The binder covered a short stretch of strand and the loops around it, a mix of acidic, small and aromatic side chains on the target, a Halobacterial output domain-containing protein from unclassified Caldilineaceae. Every structure and binding effect described here was computed, and nothing was measured.

Target sequence, possibly one domain of the protein: MPVADGNRQAAARQVLAERLSVVPDSLEFVSEQAVQWSDTSLGCPEPDKAYATVIVPGYRITFQHDGSQYEVHTADETGEDATYPPVSCEGG

Starting minibinder, 72 residues: RRIIIRALRIRSEDGRPISERERRAILEAVVAVIRRLPRRERRRLPVAVYYRSREKGRTYTFYVEATYRVVQ

Folding the sequences together gives this model.
Amino acid sequence: MPVADGNRQAAARQVLAERLSVVPDSLEFVSEQAVQWSDTSLGCPEPDKAYATVIVPGYRITFQHDGSQYEVHTADETGEDATYPPVSCEGG
Amino acid sequence: RRIIIRALRIRSEDGRPISERERRAILEAVVAVIRRLPRRERRRLPVAVYYRSREKGRTYTFYVEATYRVVQ
């Protein structure tokens, strides 16, 4: 079982499932793309928060659900101890 | 472990004055960012961050440079 890829996709799936209030298995994996995020928001900045302007290597993971596609943005590390945990937001 | 902000330079993107409420919110948010920085990034001083607030559908951006030290 590929641990690094499987763990990242599983973490992203859980985050998106919680955001959409759906069962994780209902999300269909579409793609995974390596990305260099320009800051610690991983491309999903929220109001009333601060973000450091440092480059964060990571991934853009796309899932499909009910005819729509959704992105989860991650850093390289995605486990419980990840410095920048996966996030999902309305795509920019 | 505690973080002491030694210098905090804040500039609003649109040049408007920064309220006391905004300054306090920015300070709290900056401390939160510093607390989560990995060791490699914590050694880069001053730290550059940005803060965004949203009021009445508008987003306001503040650019911040902070110098700090960590106290045991």

At the start, the binder's second strand paired backbone to backbone with target D48, Y51 and T53, while its first helix rested on target A50 and A52. Each design was made from the best design so far and compared with it. Swaps always refer to the binder.

## Design 1

A29Y in the first helix and P38R in a loop had a strongly negative predicted effect. A29 had rested on target A50, while P38 only grazed target T83 and Y84. No reliable pose emerged. Alanine may suit this close approach, though losing the rigid proline could also have mattered.

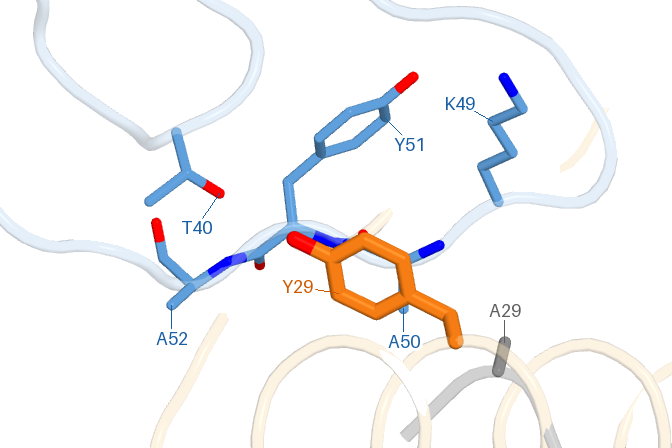
A29Y overlaid on the earlier pose near target K49, A50 and Y51, with the old side chain gray, the new one orange and target residues blue. Only one of the repeated predictions is pictured each time, with dashes for its possible hydrogen bonds; only those that persist from model to model count as bonds in the text.

## Design 2

With A29W and Y50I, the modelled interaction became much weaker. Binder Y50, on the second strand, had hydrogen-bonded to target D39 and lain against target D39, Y51 and T53. Isoleucine offers neither hydroxyl nor ring, and tryptophan may have crowded target A50, but the pose was too uncertain to tell.

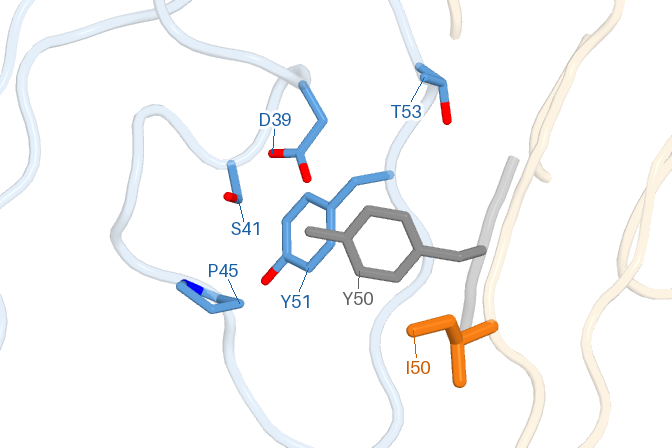
Y50I beside target D39, Y51 and T53.

## Design 3

The second-strand pair Y51F and R52M was far inferior by the score. Binder Y51 had hydrogen-bonded to target D48 and packed along D48, K49 and A50; binder R52 paired with the D48 backbone. No dependable placement remained. Removing a hydroxyl and a positive charge beside an aspartate plausibly hurt.

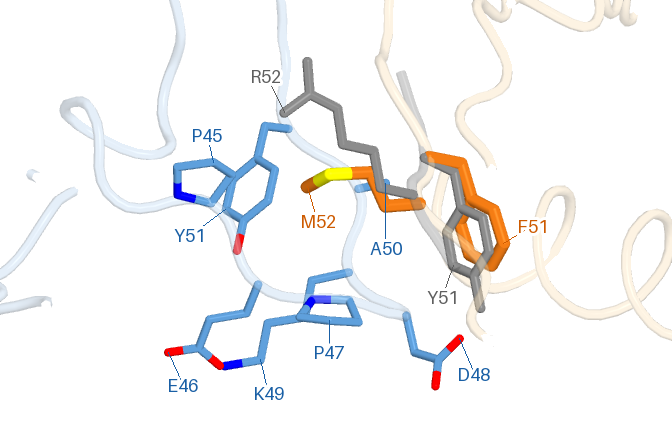
Y51F and R52M near target P47, D48, K49 and A50.

## Design 4

A29G with R52E weakened the modelled interaction greatly and left the pose unresolved. Glycine removed the methyl that touched target A50, and tends to loosen helices. Glutamate brought negative charge toward target E46 and D48. Either could explain the loss.

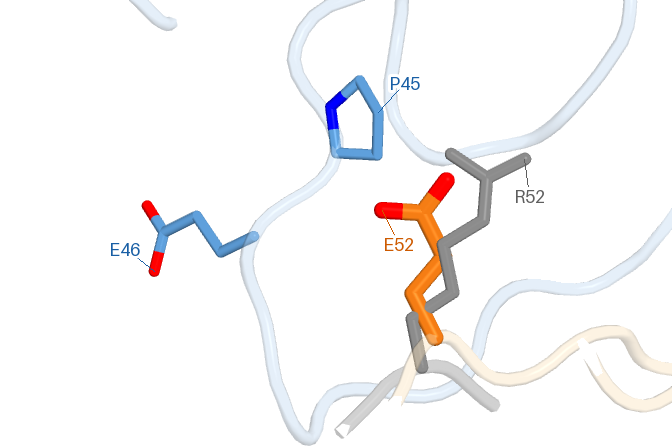
R52E near target P45 and E46.

## Design 5

For L37I in a loop and S53T on the second strand, the predicted effect was strongly negative. L37 had only brushed target A52 and Y84, and S53 target D48. Such faint contacts did not explain why the binder could no longer be placed reliably.

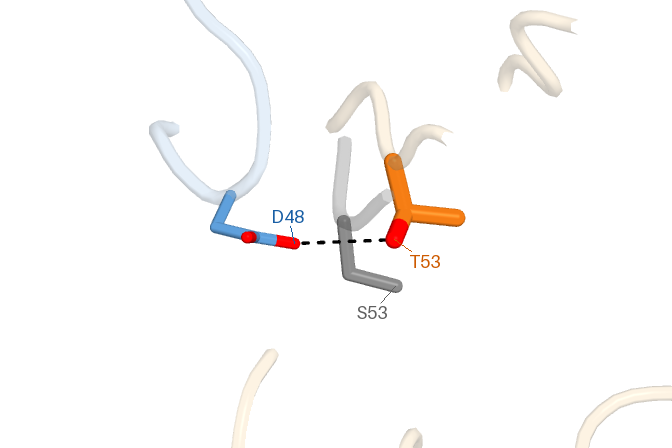
S53T beside target D48.

## Design 6

Y50R together with Y51F proved far inferior by the score, without a trustworthy pose. The binder's tyrosines had hydrogen-bonded to target D39 and D48, respectively. Arginine could in principle pair with D39, but it lacks the ring, and phenylalanine lacks the hydroxyl.

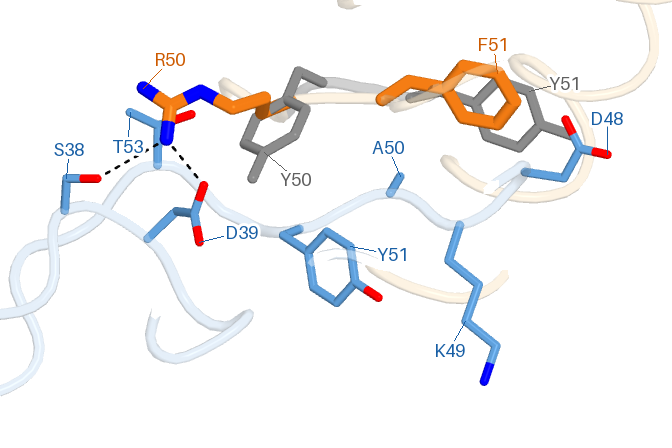
Y50R and Y51F near target D39, D48, A50 and Y51.

## Design 7

After L37A and Y51D, the modelled interaction was weaker, and no convincing pose was found. Alanine trimmed a marginal loop contact. Aspartate replaced the ring lying along target D48, K49 and A50 with a charge that D48 would probably repel.

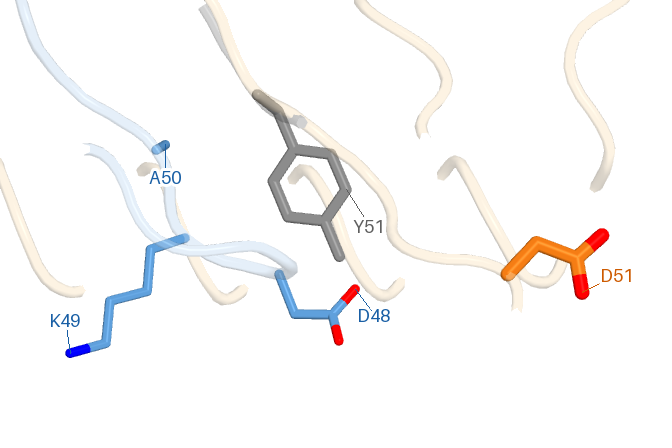
Y51D overlaid on the earlier pose, with target D48, K49 and A50.

## Design 8

A29R and V49L had a large negative predicted effect. V49, on the second strand, had packed against target Y51 and A52, and leucine kept its hydrophobic character. A long, charged arginine facing target A50 seemed the likelier problem, although the unsettled pose could not confirm it.

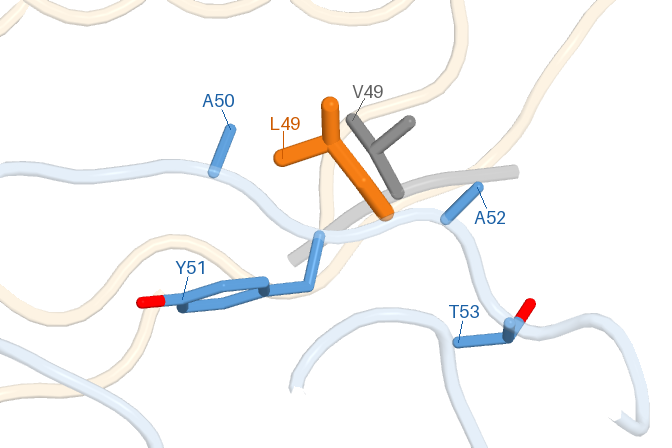
V49L overlaid on the earlier pose, with target A50, Y51 and A52.

## Design 9

Combining A29K and Y50R made the modelled interaction far weaker, again with no reliable pose. Lysine replaced the small contact with target A50, and arginine replaced the ring over target D39 and Y51. Added positive charge apparently could not stand in for that fit.

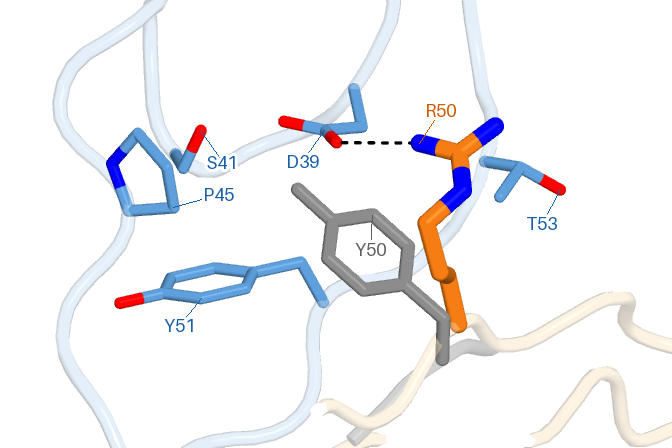
Y50R near target D39, Y51 and T53.

## Design 10

By the score, L37V with Y51R was far inferior. Valine shortened a loop residue that hardly met the target. Arginine might have paired with target D48, yet no clear pose formed, suggesting that the tyrosine's flat packing along D48, K49 and A50 mattered too.

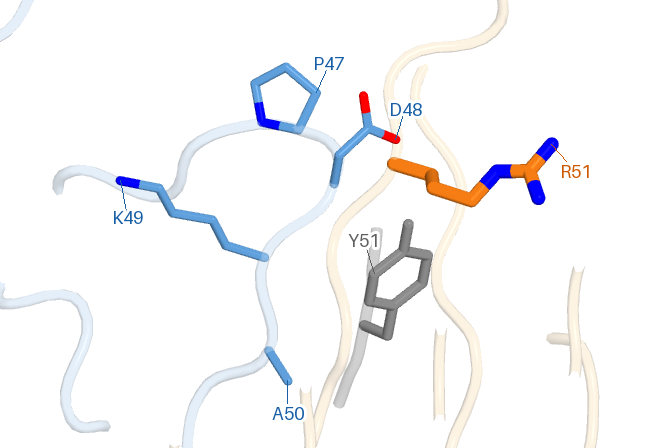
Y51R overlaid on the earlier pose, with target D48, K49 and A50.

## Design 11

V49W had a positive predicted effect. Tryptophan packed against target Y51 and A52 as valine had, presumably covering them more fully. Binder R36 gained packing on target A82 and hydrogen bonds to the A82 backbone and T83. Meanwhile, binder V33 left target A50 and A52, and binder E41 left target V54. This became the best design so far.

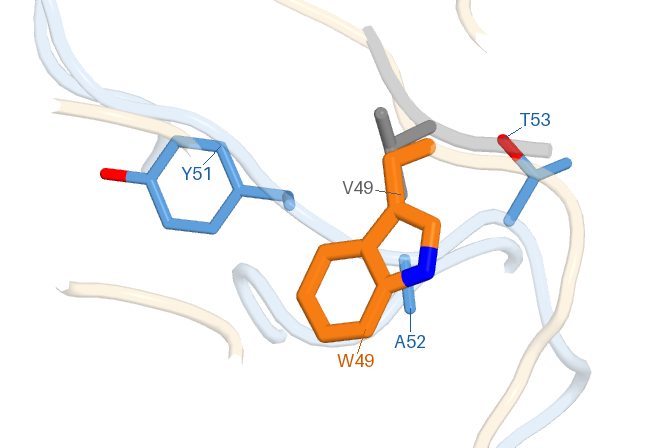
V49W against target Y51, A52 and T53.

## Design 12

A32G, in the first helix, left the modelled interaction essentially unchanged. Neither residue touched the target steadily, and binder R36 lost its packing on target A82 without evident cost. The swap was not kept.

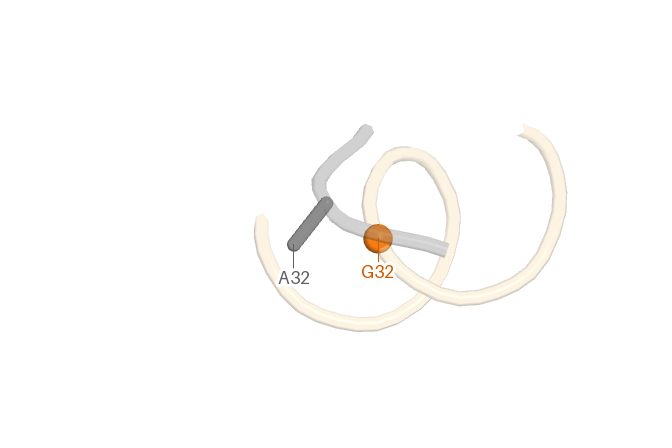
A32G, with no target residue close enough to draw.

## Design 13

With A7R in the first strand and R36Y in the first helix, the design was superior by the score. Position 7 made no steady target contact before or after. R36 had engaged target A82, T83 and P85; tyrosine gave up its hydrogen bonds and packed against target V56, T83 and Y84. Binder A32 now touched target Y84, the V33 backbone hydrogen-bonded to that residue, and the binder A48 backbone gained a bond to target T53. A ring probably suited this largely nonpolar patch, though R36Y was not tested alone. Both swaps were carried forward.

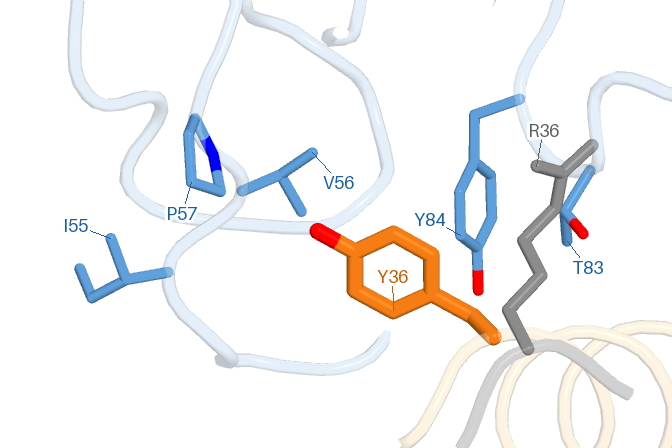
R36Y near target V56, T83 and Y84, with the old binder overlaid on the new pose.

## Design 14

R35H and Y36I, neighbors in the helix, weakened the modelled interaction sharply. Histidine lost a faint contact with target T83, and isoleucine reached only target Y84, leaving V56 and T83. Binder P46 gained target V54, but hydrogen bonds from binder V33, A48 and Y50 to target Y84, T53 and S41 disappeared. Isoleucine was probably too short to span the patch.

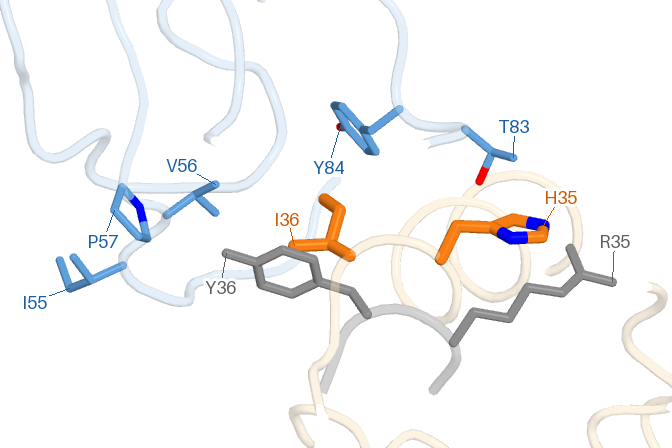
Y36I and R35H near target V56, T83 and Y84.

## Design 15

The predicted effect of R35H with F62L was strongly negative, and the pose became unreliable. R35 had only skimmed target T83, and F62, on the third strand, had no steady target contact. The contacts offered no explanation, though F62 may support the binder's fold.

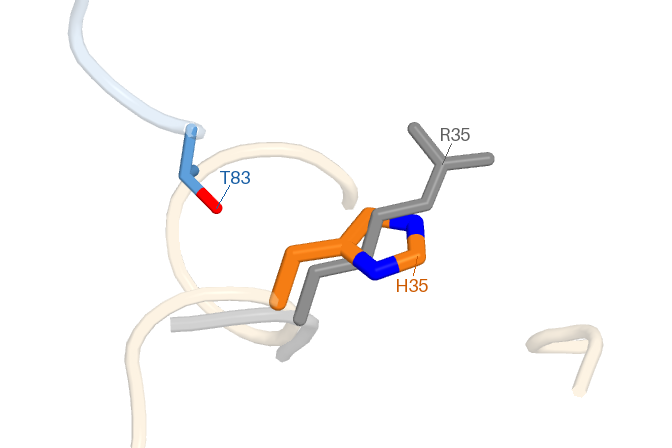
R35H overlaid on the earlier pose, beside target T83.

## Design 16

A48T and W49V, both on the second strand, were inferior by the score. Threonine kept the backbone bonds to target T53 and added another hydrogen bond there. Valine packed on target A50 and Y51, and the pose shifted. The starting contacts of binder V33 and E41 returned, while binder A32 and V33 lost target Y84, and binder Y36 lost target V56. This suggested that tryptophan helped position the helix.

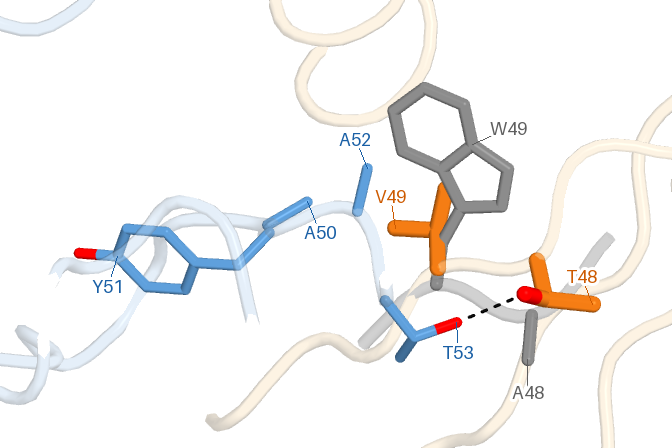
A48T and W49V beside target A50, Y51, A52 and T53.

## Design 17

A25V in the first helix and F62Y gave a weaker modelled interaction. Valine turned a glancing approach into packing against target K49 and A50, and binder P46 gained target V54. Position 62 still made no steady target contact. The added contacts did not explain the decline.

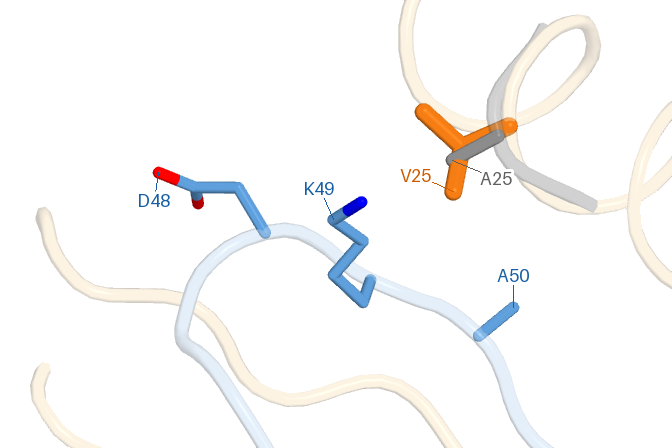
A25V beside target D48, K49 and A50.

## Design 18

For A32R and S53H, the predicted effect was negative. Histidine gained a hydrogen bond to target D48, but arginine lost alanine's packing on target Y84. As the pose shifted, binder L37 met Y84, binder V33 lost its bond to it, and binder Y36 left target V56 and T83. The disturbed helix contacts apparently outweighed the gains.

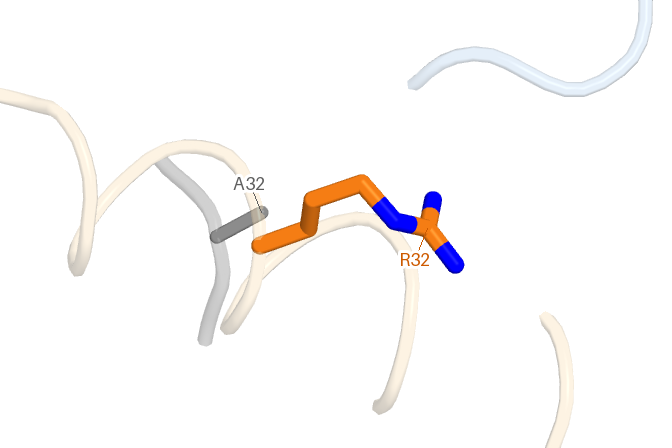
A32R, with the old binder overlaid on the new pose and no target residue close enough to draw.

## Design 19

With A32L and A48R, the modelled interaction grew stronger. Leucine packed against both target T83 and Y84, where alanine had reached only Y84. Arginine kept the backbone bonds to target T53 without adding a contact, and binder P46 gained target V54. The extra nonpolar packing was a plausible cause, though the swaps were not separated. Both were kept.

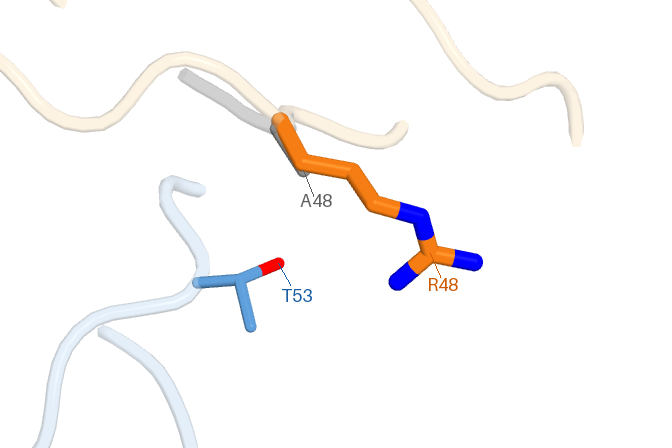
A48R beside target T53.

## What the predictions favored

Design 19 was the best overall and far superior to the start by the score, with a confidently predicted interface. It carried A7R, A32L, R36Y, A48R and V49W.

Its sequence: RRIIIRRLRIRSEDGRPISERERRAILEAVVLVIRYLPRRERRRLPVRWYYRSREKGRTYTFYVEATYRVVQ

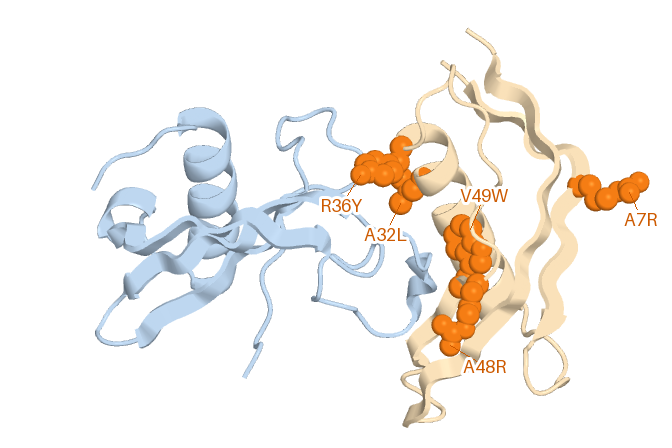
The whole final complex, with the target pale blue, the binder pale orange and side chains that differ from the start as orange spheres.

The predictions favored a binder strand, positions 48 to 52, paired with the backbone of target T53, Y51 and D48. Position 48 bound through its backbone, and tryptophan at 49, the only favorable swap tested alone, covered target Y51 and A52. Tyrosines at 50 and 51 supplied both packing and hydrogen bonds, the first to target D39 and S41 and the second to target D48. Arginines lined this acidic end: binder R21 formed a salt bridge with target D48, R52 engaged target P45, and R54 lay against target P47.

On the helix, the predictions favored alanines at 25 and 29 against target K49 and A50, nonpolar leucine at 32 against target T83 and Y84, and an aromatic ring at 36 spanning target V56, T83 and Y84.

They disfavored replacing binder A29, Y50 or Y51, placing acids near target D48, putting arginine at 32, and shrinking 36 or 49. These cautions came from paired swaps, so individual blame remained uncertain. An extra hydrogen bond did not improve the predicted interaction when the helix also lost contacts around target V56 and Y84.